The target is 2,3-diketo-5-methylthio-1-phosphopentane phosphatase from Hyphomicrobiales.

Target sequence: MQVFSDFDGTISIQDVTDIVLSCFADSQWEDIEQEWKDGRIGSAECMRRQIPLIRATRHELDALLDTVAIDPGFVAFRDYCSESGLPVTVVSDGVDYFIRHVLALNGIRDLPVIANILTHRGVEGQDTYALAPSAATAGCSAGSGVCKCKVIGGIERQIYIGDGRSDFCVSGRAGLVFAKGKLAEYCRDQGISYIAFDDFTDLIPKMQAALPGIARAPRALLQSSIA

Starting nanobody, numbered sequentially along its chain: EVQLVESGGGVVQPGGSLRLSCAASGFIFGLYINYWYRQAAGIERELIASILADSVTHYVDSVKGRFTISRDNSENTMYLQMNSLRAEDTGLYYCATRDIRDKDSKRVWGQGTLVTVSS

Co-folded model of the target and the binder:
Amino acid sequence: MQVFSDFDGTISIQDVTDIVLSCFADSQWEDIEQEWKDGRIGSAECMRRQIPLIRATRHELDALLDTVAIDPGFVAFRDYCSESGLPVTVVSDGVDYFIRHVLALNGIRDLPVIANILTHRGVEGQDTYALAPSAATAGCSAGSGVCKCKVIGGIERQIYIGDGRSDFCVSGRAGLVFAKGKLAEYCRDQGISYIAFDDFTDLIPKMQAALPGIARAPRALLQSSIA
Amino acid sequence: EVQLVESGGGVVQPGGSLRLSCAASGFIFGLYINYWYRQAAGIERELIASILADSVTHYVDSVKGRFTISRDNSENTMYLQMNSLRAEDTGLYYCATRDIRDKDSKRVWGQGTLVTVSS
């Protein structure tokens, strides 16, 4: 059993890609965002078109990323998971470089991150950026950017933590779902079982209460009579 | 809802300086991005500077080194110091702010202040 968590708006206080685009991108990024909100394009195409609009040096980008806060309870949550033998992986439609930078500011350098890959070229004072899919998500053709369902092995036995629209597919399949924001609304509206949480400090006791219940009815016993 | 009021626009000769102010009716710091935009006649509004926290600033190439964005938390005001003004800087200047805690939030705009650079 593993923990998979979204990053933007779940671990991070704010959506990191949104901040980067808001500070540094040509205003065209908003028209592209509206195409996505209107359902005309998926999230993968949206971000692939938006990231090249960033007009910032690597130093300016890093300085902005230095201001991004994470949920103050997340470090304690990571420690709880480590002590409990629960590996944590970040799975995000966001940008790998942004996620790893923000985690590193908080002393977190050892979590696996599955996200879109940022490429960067600095030539003659001109920095250019592009976004490529992760090798784990290569060949994903879903226009909605729902690659999380493909990268989470044994998803029916896994814990998922999320907050937004990119988490909808996983929430219908994961063994245990912790949700806030739009994801919690979605789960409620669809009749999907979930545990609501406010922040990672609140999440810890809720996960402690849920794990003994899962352990007392192990999935292997139910499946071993068949397998 | 936050309201923004720009001031400090006027007529100035090339090479001159102006300081624009943007007074806010509510909190615009912390997890807010604050902006200055410029609109020349017949052209779409363009972003020229942004600030998040007092140390993270961004400028477009055409104003870099000449303009400085800043903010004063105690006066709930942000500023644009414009030096070495050129005729091309003529336009309507808008301040804006956005609460980045909500990824669906929209910019709140001021009404604009006119800057005319003429010899």

All the structures and binding outcomes here were computed, and none was measured.

In the first trial, the Ser50→Leu/Arg98→Lys variant was predicted to be a far weaker binder than the parent, meaning the best design so far. The binder's Ser50, in CDR2, had hydrogen-bonded to the backbone of target Cys23. Its Arg98, in CDR3, had made both a salt bridge with target Asp18 and a hydrogen bond to target Ser22. Leucine has no hydroxyl, and lysine lacks arginine's forked, hydrogen-bonding tip, so either change could have hurt. The variant could not be placed reliably on the target.

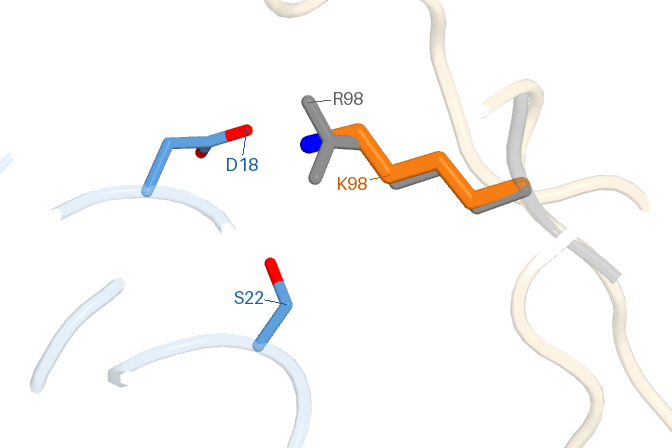
Arg98→Lys laid onto the parent's pose, with the old side chain gray, the new one orange, and target Asp18 and Ser22 blue. Throughout, dashed lines are the polar contacts of just the one model drawn; the text counts only contacts that most of the models share.

Carrying His58→Gln/Lys103→Arg, the binder formed a much weaker modelled interaction than the parent, with no dependable pose. His58 in CDR2 had rested against target Phe24 and Arg55 and hydrogen-bonded to the Arg55 backbone, while Lys103 in CDR3 lay against target Asp15 and Asp18. Glutamine may have been a poor substitute for a flat ring, or arginine too bulky beside the aspartates.

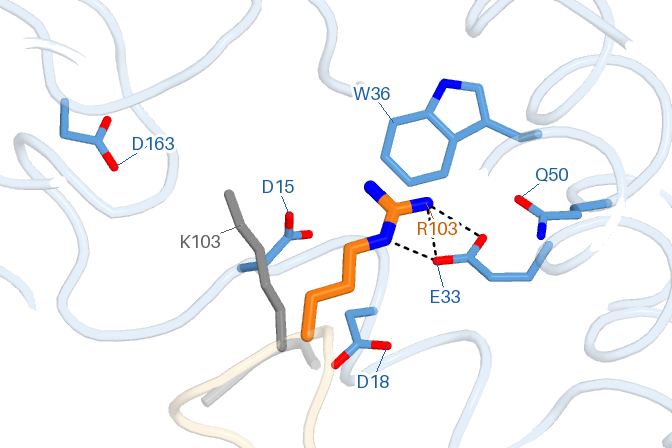
Lys103→Arg among target residues including Asp15, Asp18 and Glu33.

Our model suggested that Ile33→Leu/Arg98→Asn severely hindered recognition of the target, leaving the binder's position uncertain. Ile33 in CDR1 had packed against target Ser22 and Cys23, and leucine branches at a different point. Asparagine is short and neutral, so it could not reproduce the salt bridge from Arg98 to target Asp18.

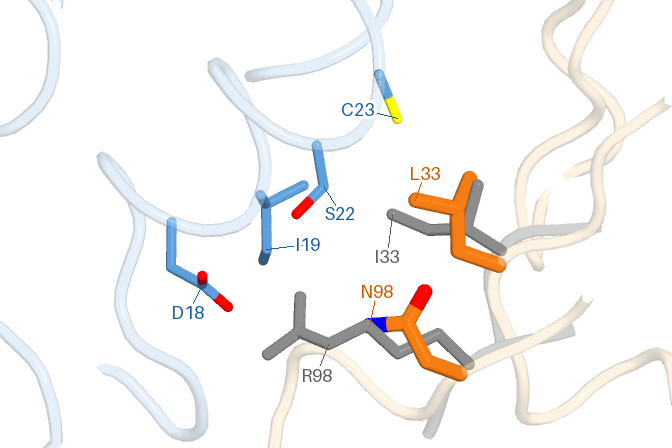
Ile33→Leu/Arg98→Asn overlaid on the parent's pose, with target Asp18, Ile19, Ser22 and Cys23.

The Ser50→Asn/Lys103→Gln variant was a weaker predicted binder than the parent. Asn50 kept the hydrogen bond to the backbone of target Cys23 and added packing there. Gln103 still touched target Asp15 but no longer Asp18. Removing a positive charge beside two acidic residues was a plausible cause, though the two changes were not tested separately.

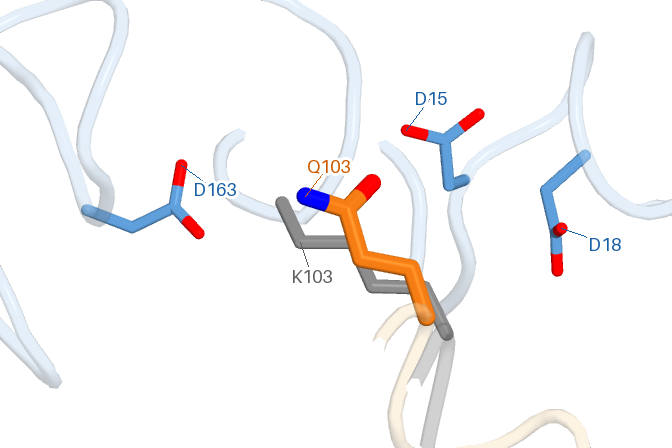
Lys103→Gln with target Asp15, Asp18 and Asp163.

With Ile33→Pro/Ala53→Pro, the computed interaction was far weaker than the parent's, and no convincing complex emerged. Ile33 had sat against target Ser22 and Cys23, whereas Ala53 in CDR2 only grazed target Thr67. Proline restricts the backbone and removes its amide hydrogen, so it may have distorted either loop.

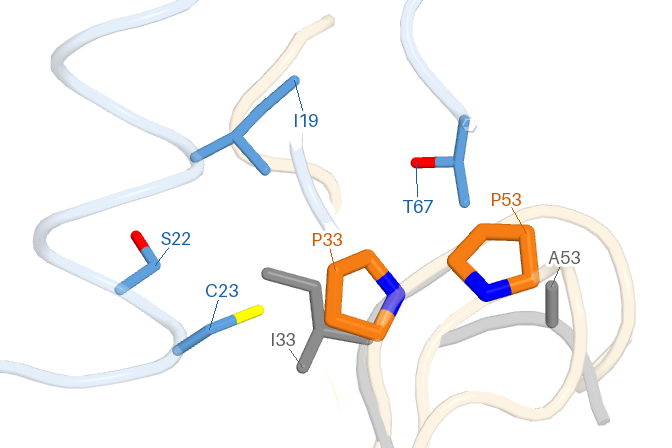
Ile33→Pro/Ala53→Pro superimposed on the parent's pose, near target Ile19, Ser22, Cys23 and Thr67.

The model indicated that Leu31→Gln/Tyr35→Glu, both in CDR1, greatly impaired recognition. Leu31 had made only glancing contact with target Gln14, but Tyr35 had hydrogen-bonded to the backbone of target Ser22. Glutamate is shorter, normally cannot donate a hydrogen bond, and brings negative charge toward an already acidic surface. That made it the likelier culprit, although there was no trustworthy pose to inspect.

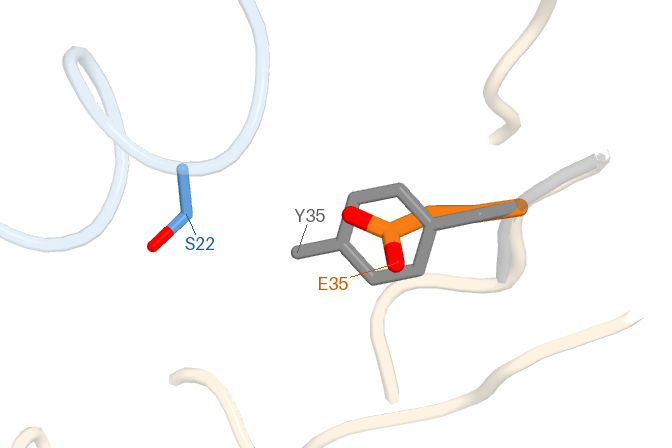
Tyr35→Glu laid onto the parent's pose beside target Ser22.

The Leu52→Ile/Arg98→Glu variant was expected to bind far more weakly than the parent, and its placement was unresolved. Leu52 in CDR2 had leaned on target Cys23, and isoleucine offered similar chemistry in a different shape. The charge reversal was more drastic, probably turning the attraction between Arg98 and target Asp18 into repulsion.

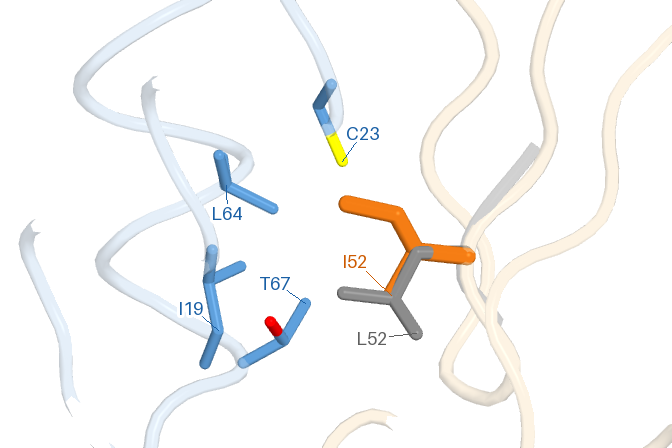
Leu52→Ile overlaid on the parent's pose, with target Ile19, Cys23, Leu64 and Thr67.

Carrying Ile33→Val/Leu52→Tyr, the binder formed a stronger predicted interaction than the parent. The smaller Val33 retained the packing against target Ser22 and Cys23. Tyr52 kept its predecessor's contact with target Cys23 and also reached target Leu64. The ring seemingly covered more hydrophobic surface, and trimming position 33 may have given it room. This variant replaced the starting design as the parent.

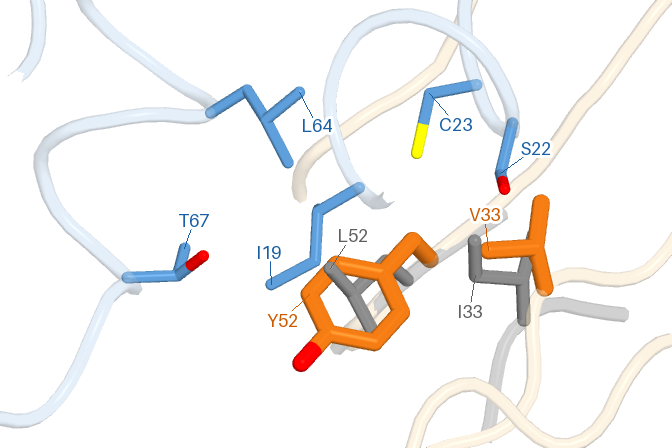
Ile33→Val/Leu52→Tyr with target Ile19, Ser22, Cys23, Leu64 and Thr67.

Our model suggested that Ala53→Leu/Arg107→Lys enhanced recognition of the target. Leu53 packed against target Thr67, which alanine had hardly reached, and Lys107 in CDR3 preserved the salt bridge with target Glu30. Elsewhere, the binder's Val33 lost its contact with target Ser22. The new packing may have helped, but so might a better fit for lysine. Both changes were carried forward.

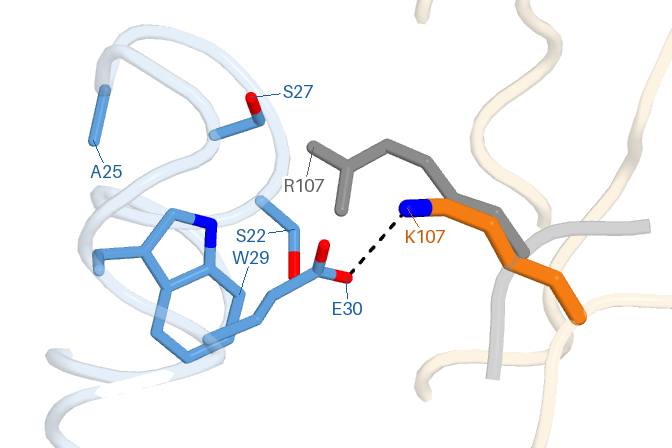
Arg107→Lys near target residues including Ser27, Trp29 and Glu30.

The Arg98→Tyr/Asp104→Leu variant was computed to be a much weaker binder than the parent, with no reliable pose. Arg98 had paired with target Asp18 and hydrogen-bonded to target Ser22, while Asp104 had paired with target Lys182. Neither replacement is charged, so the loss of two CDR3 salt bridges was a reasonable explanation.

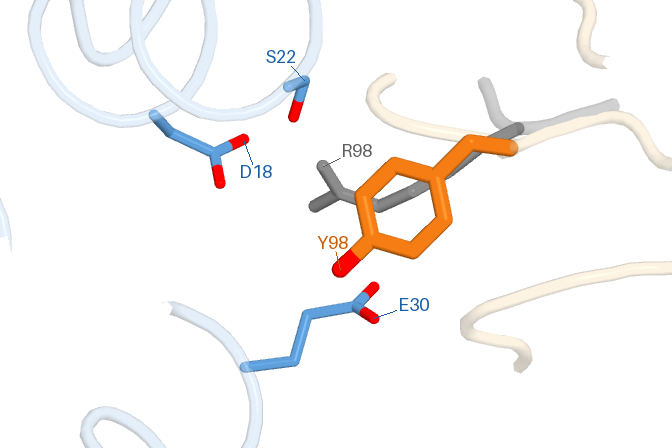
Arg98→Tyr superimposed on the parent's pose, with target Asp18, Ser22 and Glu30.

With Tyr52→Asn/Leu53→Gly, the modelled interaction fell far below the parent's, and the binder's position became unclear. These CDR2 neighbours had together covered target Cys23, Leu64 and Thr67. A small polar amide and a residue with no side chain presumably left much of that helical surface bare, and glycine may also have loosened the loop.

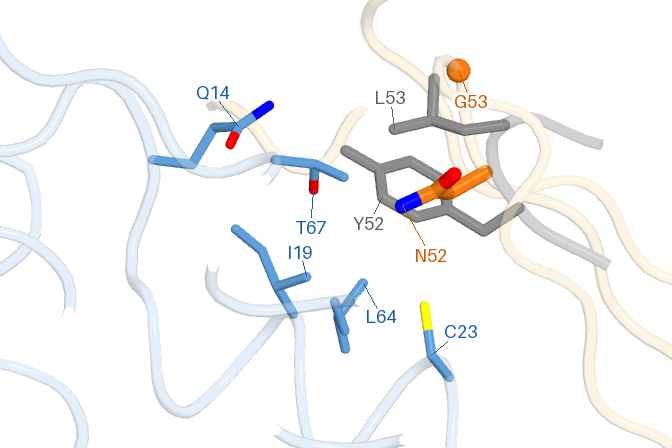
Tyr52→Asn/Leu53→Gly with target Gln14, Ile19, Cys23, Leu64 and Thr67.

According to the model, Val56→Tyr/Ile100→Leu had little effect on recognition. In CDR2, Val56 had touched target Phe24 and Leu64. Tyr56 gave up Phe24, packed against target Ala63, Leu64 and Thr67, and hydrogen-bonded to the Ala63 backbone. In CDR3, Leu100 kept the contact with target Ile19 and added Ser22, while its backbone and the binder's Tyr52 each gained a hydrogen bond to target Gln14. The contacts did not explain why these additions brought no benefit, and the parent stayed.

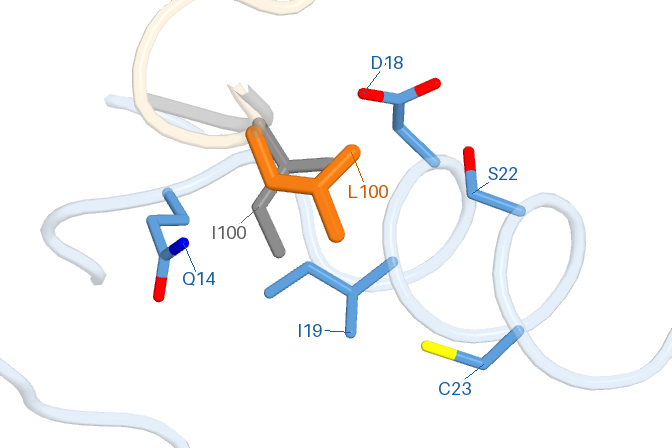
Ile100→Leu with target Gln14, Asp18, Ile19, Ser22 and Cys23.

The Val56→Ile/Ile100→Val variant was a stronger predicted binder than the parent. Ile56 held on to target Phe24 and Leu64 while extending to Ala63 and Thr67. Val100 stayed against target Ile19 and made a backbone hydrogen bond to target Gln14. Elsewhere in the binder, Tyr52 gained packing with target Ile19, and Lys103 lost a salt bridge with target Asp15. Unlike tyrosine, isoleucine broadened the contact at position 56 without sacrificing Phe24, which may have made the difference. The variant became the parent.

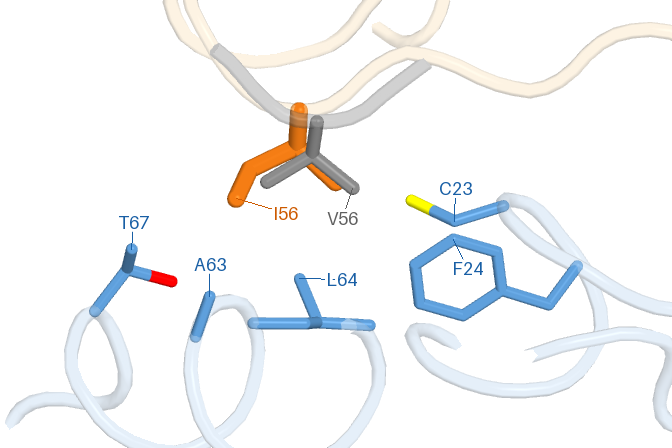
Val56→Ile with target Cys23, Phe24, Ala63, Leu64 and Thr67.

Carrying His58→Phe/Arg98→Leu, the binder formed a weaker computed interaction than the parent. Phe58 still lay against target Phe24 and Arg55, but its ring has no nitrogen to hydrogen-bond with the Arg55 backbone. Leu98 lost the salt bridge with target Asp18 and merely brushed Ser22, and the binder's Lys103 lost its packing with target Asp15. Nonpolar side chains apparently could not make up for the missing polar bonds.

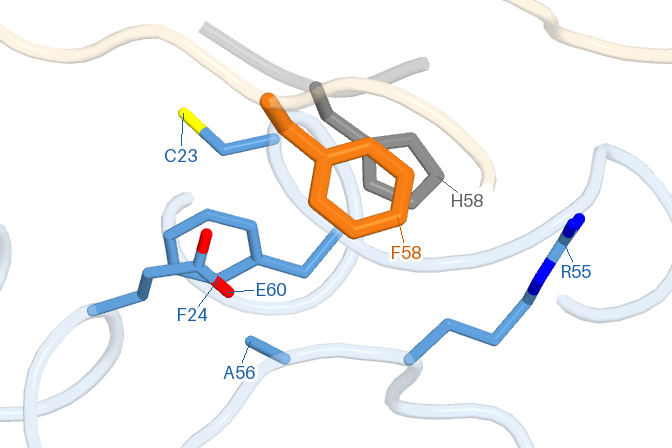
His58→Phe with target Cys23, Phe24, Arg55, Ala56 and Glu60.

Our model suggested that Leu53→His/Arg98→Leu sharply hindered recognition. Arginine's bonds to target Asp18 and Ser22 were again removed, and a polar ring replaced the leucine that had met target Thr67. The previous variant had kept a pose with Leu98, whereas this one had none that was credible, so His53 may have added to the damage.

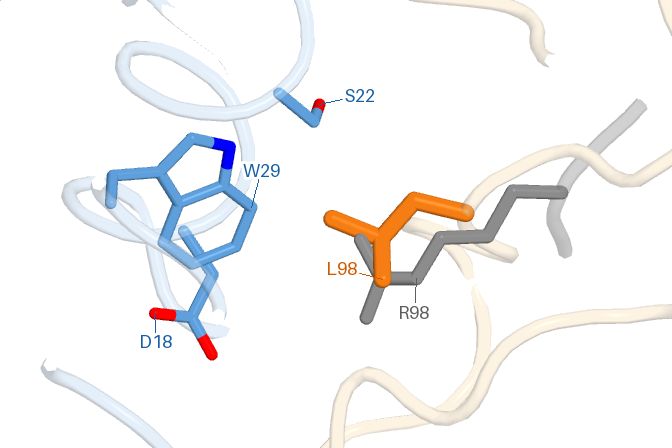
Arg98→Leu with target Asp18, Ser22 and Trp29.

The Val33→Trp/Tyr52→Trp variant was predicted to bind much more weakly than the parent and could not be positioned with confidence. In this parent, Val33 touched target Ser22, and Tyr52 fitted against target Ile19, Cys23 and Leu64. Two tryptophans facing the same short stretch of helix were probably more than the space could hold.

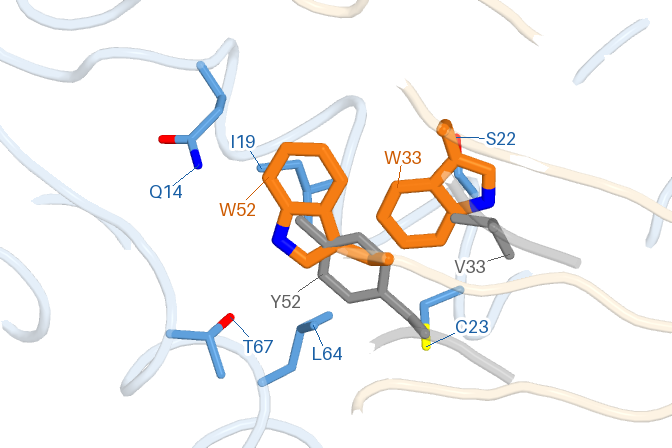
Val33→Trp/Tyr52→Trp near target residues including Ile19, Ser22, Cys23 and Leu64.

With Leu53→Asp/Arg101→Gly, the modelled interaction roughly matched the parent's. Asp53 only skimmed target Thr67, where leucine had packed. Position 101 in CDR3 had marginal contact with target Gln14 both before and after, and the binder's Val100 lost its backbone hydrogen bond to that residue. Neither lost contact therefore seemed essential, and the parent was retained.

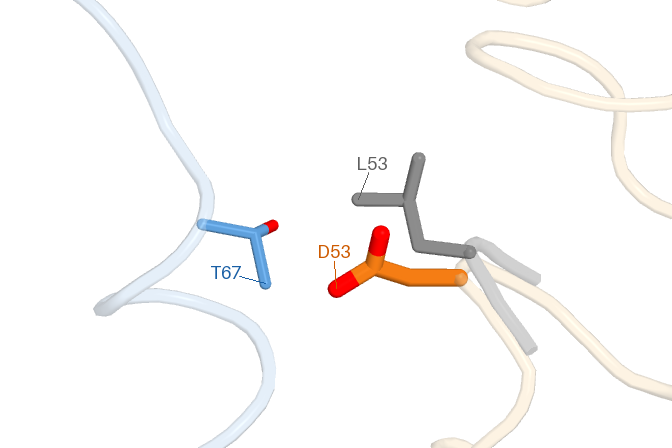
Leu53→Asp beside target Thr67.

The best design overall carried Ile33→Val/Leu52→Tyr/Ala53→Leu/Val56→Ile/Ile100→Val/Arg107→Lys. It was predicted to bind far better than the starting nanobody, and its interface was modelled with confidence.

Final sequence: EVQLVESGGGVVQPGGSLRLSCAASGFIFGLYVNYWYRQAAGIERELIASIYLDSITHYVDSVKGRFTISRDNSENTMYLQMNSLRAEDTGLYYCATRDVRDKDSKKVWGQGTLVTVSS

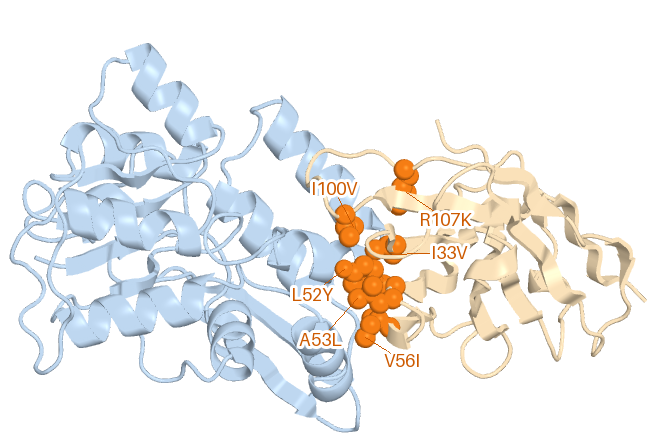
The whole final complex, with the target pale blue, the binder pale orange, and side chains that differ from the start as orange spheres.

Taken together, the predictions favored a binder that kept its polar links to the target helix bearing Asp18, Ser22 and Cys23. Arg98 was the best-supported of these, since every variant without it fared worse, even with lysine, although each also carried a second change. The best design also kept hydrogen bonds from Tyr35, Ser50 and His58 to the target backbone at Ser22, Cys23 and Arg55, respectively. Positive side chains appeared to suit the nearby acidic surface, with Lys103 lying against target Asp15 and Asp18 and pairing with Glu33, and Lys107 pairing with target Glu30.

Around those links, the predictions favored carefully sized hydrophobic packing against target Ile19, Cys23, Phe24 and Leu64. On the binder, that meant tyrosine at 52, isoleucine at 56, and compact valines at 33 and 100. Leucine at 53 reached target Thr67, though that contact looked dispensable. Because changes came in pairs, these preferences remained inferences. The things to avoid, by the same predictions, were removing or reversing the positive charges facing the target's aspartates, giving up the hydrogen bonds to its backbone, putting prolines at 33 and 53, shrinking 52 and 53 together, and crowding 33 and 52 with tryptophans.